Designing a nanobody against a Dyadobacter NlpE N-terminal domain-containing protein

Target, the NlpE N-terminal domain-containing protein from Dyadobacter: MKKFIWLPFLVLASWAASGWNKPGHVVSPEPEIFVAATPCDAVPRHLLAIPTDLDCEMIKWRLTLRRDPRNLGRDDFKLQYTYGMTRPGTQGFMNDGFSKEISGKWVISKNTGKLPGKQVFTLQPATSQYPIVLLQMSDRMLHLLDTQGNLMIGNAGFSYTFNKQNANL

Starting nanobody, numbered sequentially rather than by an antibody scheme: QVQLQESGGGLVQAGGSLRLSCKASGIILSESSTTWYRQAPGKERELVALIIGNGIEATVDSVKGRFTISRDNVQNTVYLEMNNLKPEDTAVYYCNAFDPSTRRSYWGQGTQVTVSS

The predicted pose of the binder on its target:
């Protein structure tokens, strides 16, 4: 009587499956994504460490915000941005522009400065750079503030308003 | 030369209060970003609160309603008022100031806060 040795293989498969179903692995809420195309003015150059003498017309921003309802101190952001001179007649950049990414923590607070009672999103980069502060205009719109807490004013081609991307329906 | 000096740390019982100070020289805090961080043993340094420019303030949700950040422009000093302290607030607290004109960041030496149960 010889039984084939299949039992060790089944035990290994069982361990792999159990490790994948551990308690406490929570599916986080879908991240919110906000996009903007802003002027390349002095304030955003300062916030994003874009050289002041670089030829730059536009910054495209993609802001991803995560919120963990179990632990509010674990709210993080990722900001992807591309900047440079625009290609005439297009929505794109000459030579594909320059692309960078920064990340860090963010908080929601009530603005106690010049815009009392409004909520602000404060993005603190992990590198201890100057924070990026966005006024919440609505559930779908954020607006960049300058280093003094004033609304940034755009131009004929570009604004400082960030718009939430629509989820697939 | 830019210098930041934290003070006001110490040992306090749970439910107690402390006020930390960050006094600056060589940098104007009303024209800067000033941030409080803390680091508990074996943990990463974490954001606590910040104040910028004309007085926009933010505090993380874990200390919201207990901690208040403020600035005295005459004394060139930023404060962290900590109330209803808990053992989990035990950490070294650091002041950071970022000067936007030079794009330089400056750190204080830290002040120990210990909250006993």
């Amino acid at each position: 009587m010889k039984k084939f040795i299949w039992l060790p293989f089944l035990v290994l498969a069982s361990w792999a499956a159990s490790g994948w179903n551990k308690p406490g692995h929570v599916v986080s809420p879908e991240p919110e994504i906000f996009v903007a195309a802003t002027p390349c003015d002095a304030v955003p150059r300062h916030l994003l460490a874009i050289p002041t003498d670089l030829d730059c017309e536009m910054i495209k921003w993609r802001l991803t915000l995560r919120r963990d309802p179990r632990n509010l101190g674990r709210d993080d952001f990722k900001l992807q941005y591309t900047y440079g001179m625009t290609r005439p007649g297009t929505q794109g950049f000459m030579n594909d522009g320059f692309s960078k990414e920064i990340s860090g923590k963010w908080v929601i607070s009530k603005n106690t400065g010049k815009l009392p009672g409004k909520q602000v999103f404060t993005l603190q980069p992990a590198t201890s750079q100057y924070p990026i502060v966005l006024l919440q205009m609505s559930d779908r719109m954020l607006h960049l503030l300058d280093t003094q807490g004033n609304l940034m004013i755009g131009n004929a081609g570009f604004s400082y308003t960030f718009n939430k991307q629509n989820a697939n329906l | 030369q830019v210098q930041l000096q934290e003070s006001g740390g110490g040992l306090v019982q749970a439910g107690g209060s402390l006020r930390l100070s960050c006094k600056a020289s060589g940098i104007i805090l009303s024209e800067s970003s000033t941030t409080w961080y803390r680091q508990a043993p074996g943990k990463e340094r974490e954001l606590v609160a910040l104040i910028i420019g004309n007085g926009i303030e933010a505090t993380v949700d874990s200390v919201k309603g207990r901690f208040t950040i403020s600035r005295d422009n005459v004394q060139n000093t930023v404060y962290l008022e900590m109330n209803n302290l808990k053992p989990e607030d035990t950490a070294v607290y650091y002041c950071n100031a970022f000067d936007p004109s030079t794009r330089r960041s400056y750190w204080g030496q830290g002040t120990q806060v210990t909250v006993s149960s």

All structures and binding effects here are computed predictions that would need confirming by experiment.

1. The starting design is the first incumbent. In its CDR2, I52 rests against target Y130 and P131, while G53 grazes target Y130, T147 and Q148. What is your call on I52L with G53I: keep, cut, or indifferent? Result: Cut; predicted binding worsens sharply. No reliable bound arrangement emerges. Crowding where the glycine sat is plausible, but either substitution could be responsible.

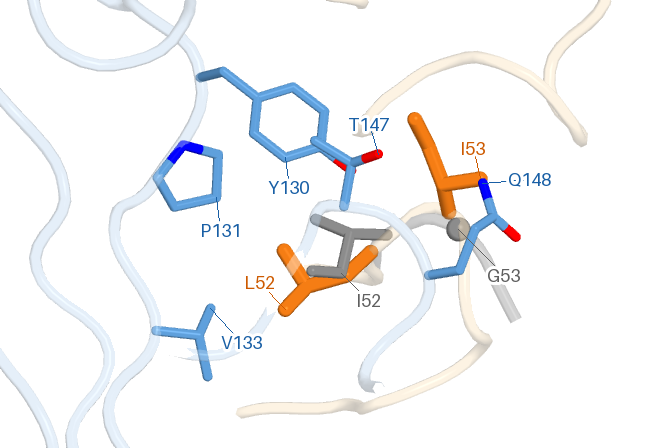
I52L and G53I overlaid on the incumbent's pose, with old side chains gray, new ones orange, and target Y130, P131, V133, T147 and Q148 blue. These views use one predicted model apiece and draw its polar contacts as dashes; the text follows the consensus of the predictions, so the two can differ.

2. In the binder's CDR3, R103 only brushes target H46. Would the R103G variant bind more weakly than the incumbent, or more strongly? Result: Much more weakly, the prediction says. The variant cannot be placed on the target with confidence, and the arginine's slight contact does not explain so large a loss.

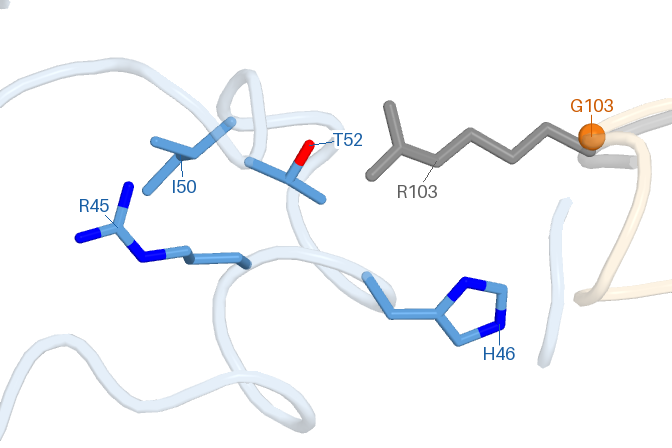
R103G overlaid on the incumbent's pose, near target R45, H46, I50 and T52.

3. Binder I52 and G53 still sit beside target Y130. Does I52V with G53S, shortening one side chain and adding another, weaken or strengthen the association? Result: It greatly weakens the predicted association. No convincing complex forms. Position 53 may need glycine's small size or backbone freedom, though both rounds that replace it so far also alter position 52.

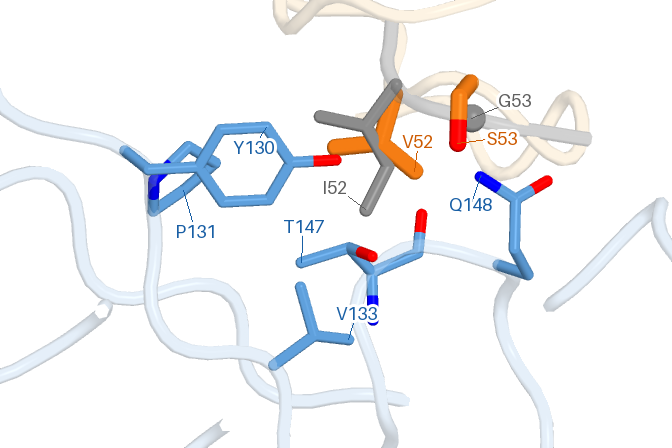
I52V and G53S superimposed on the incumbent's pose, with target Y130, P131, V133, T147 and Q148.

4. In CDR1, binder S33 lies against target Y130 and P131, adjoining the patch that binder G53 skims. Would you keep S33N with G53I, cut it, or be indifferent? Result: Cut; computed binding is far worse. The binder's placement becomes uncertain. Both substitutions add bulk near the same target tyrosine, so either might obstruct the fit.

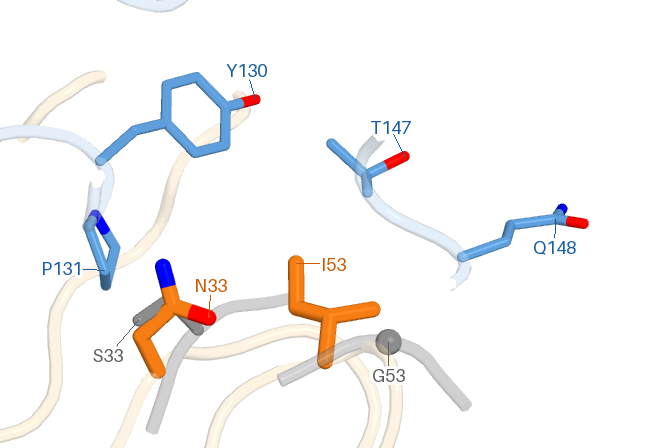
S33N and G53I beside target Y130, P131, T147 and Q148.

5. Binder A58 in CDR2 contacts target T122, and F98 in CDR3 lies against target Q129 and Y130. Would A58G with F98Y bind more weakly or more strongly than the incumbent? Result: Much more strongly, by prediction, and this becomes the incumbent. G58 lightly touches target V107 and S109, while Y98 keeps the old contacts and adds target H46. Binder R103 now packs and hydrogen-bonds with H46 too, and binder I56 moves from target V133 to V120. Glycine may let CDR2 settle against the target's strands, and tyrosine's hydroxyl may suit the polar histidine, but their shares cannot be separated.

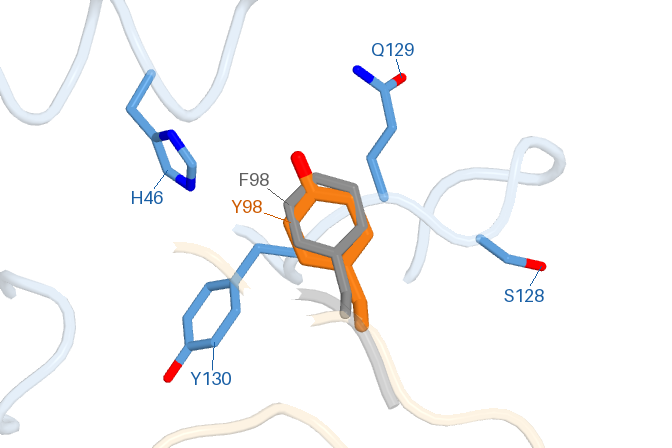
F98Y with target H46, S128, Q129 and Y130.

6. The incumbent's G58 sits just within reach of target V107 and S109. Does G58V weaken or strengthen the association? Result: It weakens the modelled association greatly. Valine makes only glancing contacts with target V107, S109, V120 and T122, and the binder shifts. Binder S33 leaves target Y130 and P131, and binder Y37 switches its hydrogen bond from target S128 to Q124. The branched side chain probably levers the binder out of place, which new contacts at target Q148 and G149 do not offset.

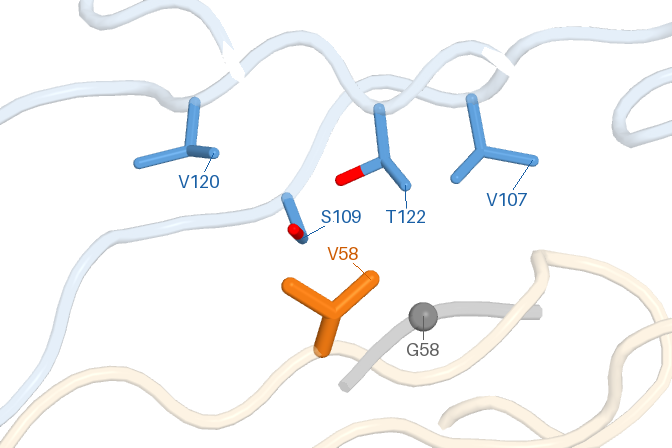
G58V facing target V107, S109, V120 and T122.

7. Binder S33 nestles against target Y130 and P131. What is your call on S33N alone: keep, cut, or indifferent? Result: Cut; expected binding falls steeply. There is no dependable binding position, even with binder G53 intact. Asparagine is polar like serine but larger, which suggests that space here is tight.

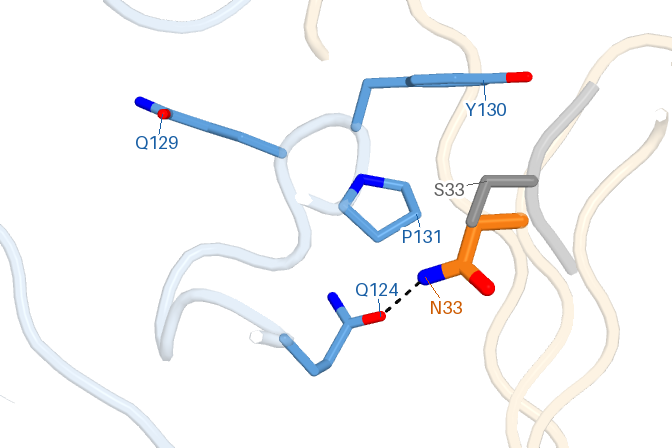
S33N among target Q124, Q129, Y130 and P131.

8. Next door in CDR1, binder S32 hardly reaches target Y130. Would S32R bind more weakly than the incumbent, or more strongly? Result: Far more weakly, as modelled. The arginine still only skims Y130, while binder R103 loses its hydrogen bond and packing with target H46. The long, charged side chain seems to gain nothing locally and may disturb CDR3 indirectly.

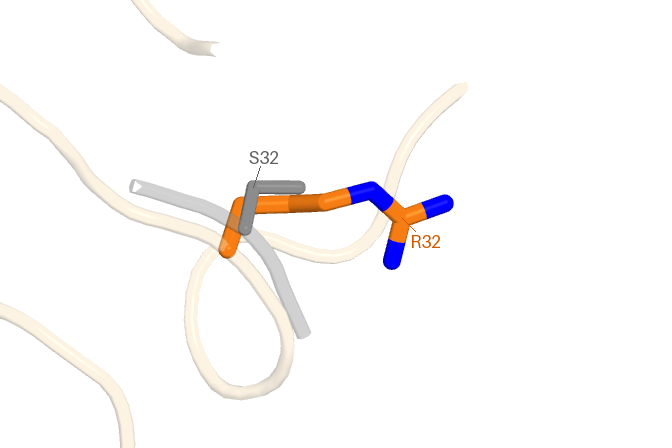
S32R on the binder, with no target residue close enough to draw.

9. Binder L50 in CDR2 covers target V107 and T122, and P100 in CDR3 leans on target Y130. Does L50E with P100T weaken or strengthen the association? Result: It severely weakens the predicted association. No trustworthy complex emerges. Burying a carboxylate on a largely nonpolar patch is a likely cost, though losing proline's rigidity could also matter.

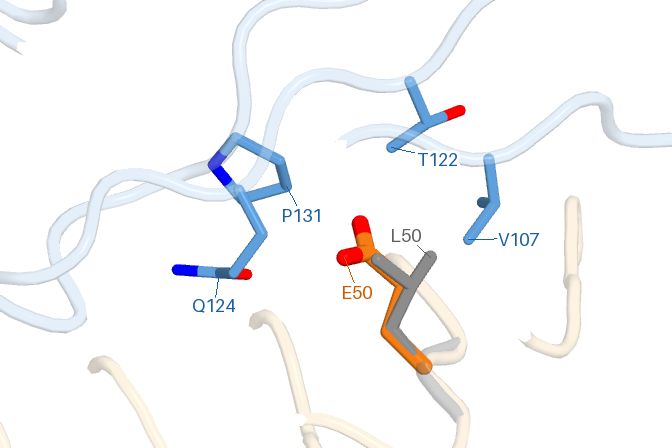
L50E overlaid on the incumbent's pose, with target V107, T122, Q124 and P131.

10. In CDR3, binder N96 grazes target S128, and R103 packs and hydrogen-bonds with target H46. How do you call N96F with R103S: keep, cut, or indifferent? Result: Cut; computed binding drops sharply. F96 finds no stable partner, S103 scarcely reaches H46, and binder Y37 loses its hydrogen bond to target S128. Packing is gained at target V107 and T147 but lost at K105. The missing hydrogen bonds may explain the drop, with either substitution contributing.

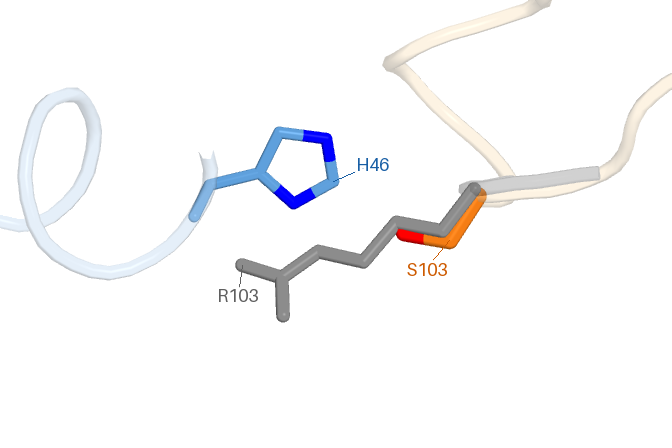
R103S beside target H46, with the earlier binder laid onto the variant's pose.

11. Binder N54 in CDR2 contacts target Q148, while Y98 meets target H46, Q129 and Y130. Would N54G with Y98F bind more weakly or more strongly? Result: Probably neither; predicted binding is roughly equal, and the incumbent stays. F98 gives up H46, and G54 makes only faint contacts. Binder G55 and E57 gain backbone-to-backbone hydrogen bonds with target T112 and K110, as E57 releases target S109. A gain in CDR2 may be cancelling a loss in CDR3.

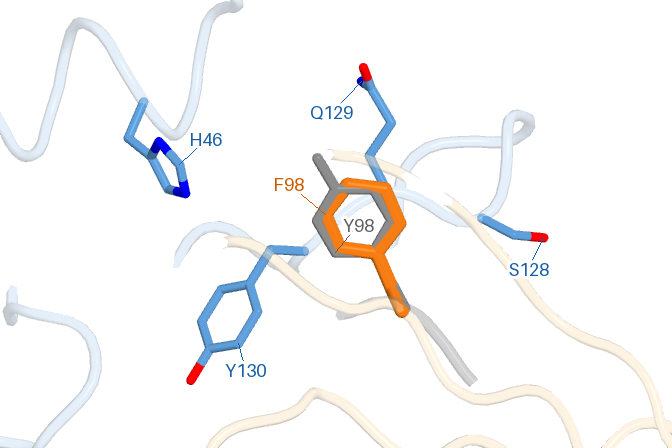
Y98F with target H46, S128, Q129 and Y130.

12. Binder S33 presses on target Y130 and P131, and binder N96 lightly meets target S128. Does S33L with N96S weaken or strengthen the association? Result: It weakens the computed association by a wide margin. The variant has no clear seat on the target. Leucine crowding position 33 would agree with round 7, although N96S may add its own cost.

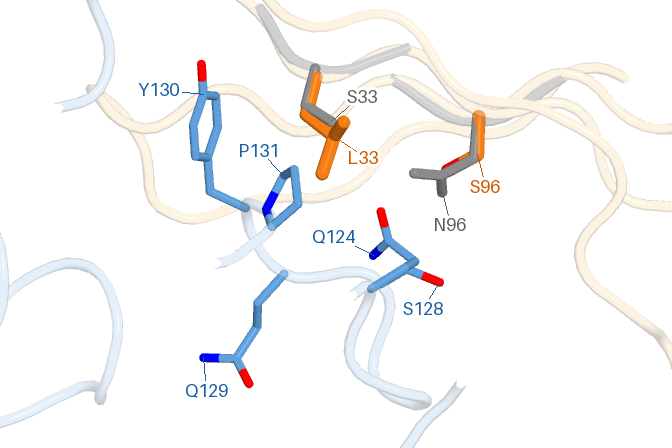
S33L and N96S overlaid on the incumbent's pose, near target Q124, S128, Q129, Y130 and P131.

13. Binder S32 brushes target Y130, and I56 in CDR2 rests on target V120. What is your verdict on S32Q with I56L: keep, cut, or indifferent? Result: Cut; predicted binding is much worse. The bound arrangement is too uncertain to read. A longer residue at 32 may be unwelcome, as in round 8, or leucine's different branching may fit the hydrophobic patch poorly.

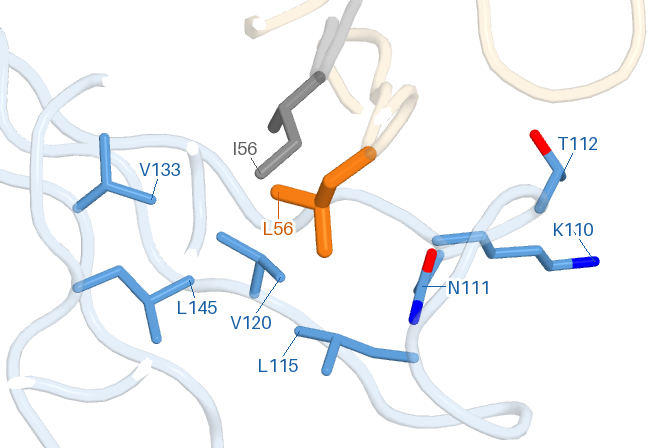
I56L amid target residues including N111, V120, V133 and L145.

14. Binder L50 lies across target V107 and T122, while binder N54 touches target Q148. Would L50E with N54S bind more weakly than the incumbent, or more strongly? Result: Far more weakly, by prediction. No credible complex appears. Both variants carrying L50E fare alike, which points toward the cost of burying a charge, although that substitution is not tested alone.

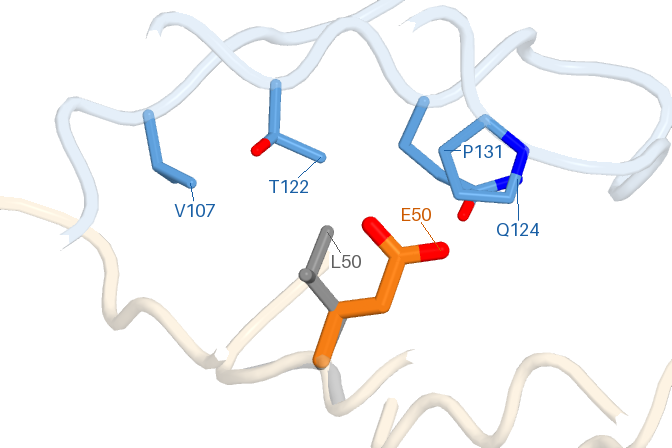
L50E superimposed on the incumbent's pose, facing target V107, T122, Q124 and P131.

15. Binder N96 makes only marginal contact with target S128. Does N96F by itself weaken or strengthen the association? Result: It greatly weakens the modelled association. The ring now lies against S128, but binder Y37 loses its hydrogen bond to that serine, as in round 10. The added packing seems a poor trade for the polar interaction.

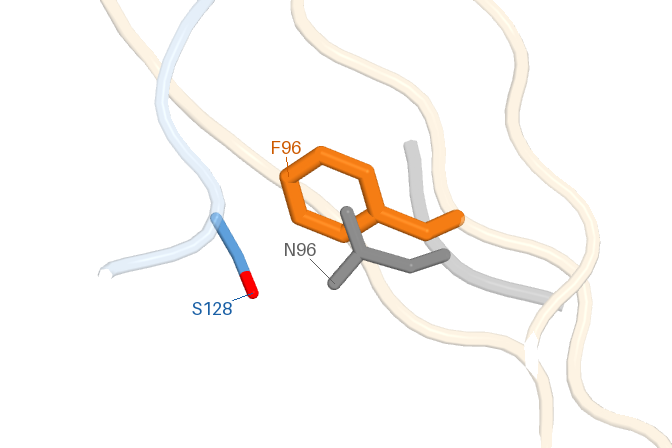
N96F next to target S128.

16. In the incumbent, I52 contacts target P131 and N54 contacts target Q148. What is your call on I52V with N54Q: keep, cut, or indifferent? Result: Keep; predicted binding improves, giving a new incumbent. V52 meets both target Y130 and P131, while Q54 has no lasting contact. Binder I56 adds target V133, and the backbone bonds from round 11 return: binder G55 to target T112, and binder E57 to target K110 in place of S109. Both rounds replace N54, so losing that asparagine may help the loop realign, though neither substitution is isolated. Valine's acceptance here also casts suspicion on G53S in round 3.

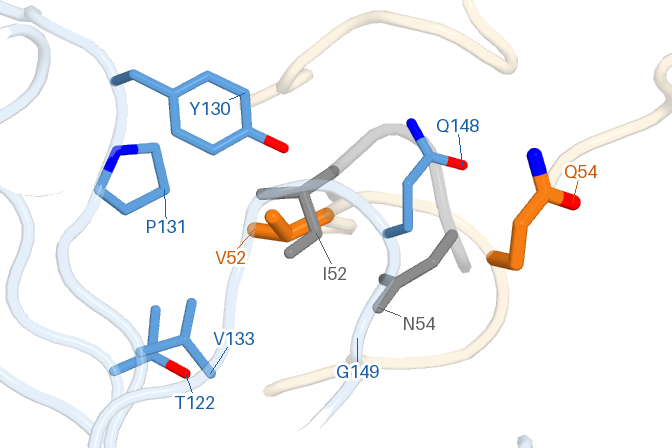
I52V and N54Q with target T122, Y130, P131, V133, Q148 and G149.

17. Binder P100 sits against target Y130. Would P100L bind more weakly than the incumbent, or more strongly? Result: More strongly, as computed, and it becomes the incumbent. Leucine retains Y130 and also reaches target H46 and T147, while binder Y98 gains a hydrogen bond to H46. The longer nonpolar side chain probably fills available space, and releasing proline's constraint may help the tyrosine align.

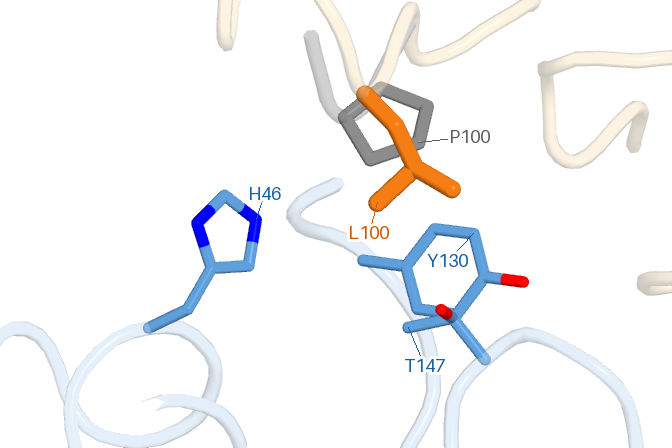
P100L among target H46, Y130 and T147.

18. Binder S33 remains tucked against target Y130 and P131. Does S33I weaken or strengthen the association? Result: It weakens the expected association drastically. The binder has no well-defined placement. Polar asparagine and nonpolar isoleucine each fare badly as single substitutions, so size is the likeliest common cause.

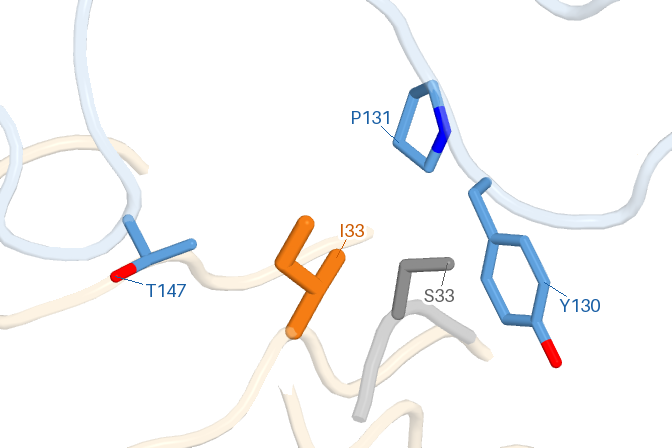
S33I beside target Y130, P131 and T147.

The best design overall comes from round 17, carries I52V, N54Q, A58G, F98Y and P100L, and is predicted to bind far better than the start, with a confidently modelled interface: QVQLQESGGGLVQAGGSLRLSCKASGIILSESSTTWYRQAPGKERELVALIVGQGIEGTVDSVKGRFTISRDNVQNTVYLEMNNLKPEDTAVYYCNAYDLSTRRSYWGQGTQVTVSS

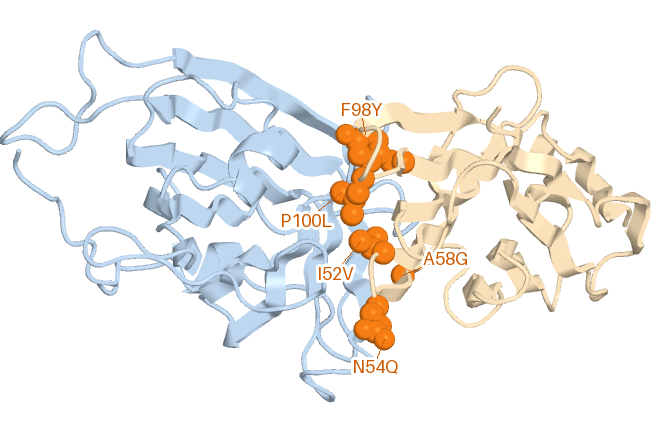
The final complex, with the target pale blue, the binder pale orange, and side chains that differ from the start as orange spheres.

The predictions favor a binder that surrounds target Y130 and P131 with a small serine at 33, a compact hydrophobic residue at 52, tyrosine at 98 and leucine at 100. Those last two, with binder R103, also engage target H46. Along the target's strands, they favor nonpolar side chains at binder 47, 50 and 56, and glycine at 58. Polar links complete the interface: the backbones of binder G55 and E57 pair with target T112 and K110, binder T35 hydrogen-bonds to target Q124, and binder D61 forms a salt bridge with target R67. Binder position 54 appears to need no firm contact of its own.

On the binder, the predictions argue against larger residues at 33, valine at 58, arginine at 32, phenylalanine at 96 and removal of the arginine at 103. With less certainty, because the evidence comes from paired substitutions, they also discourage a negative charge at 50 and replacing the glycine at 53.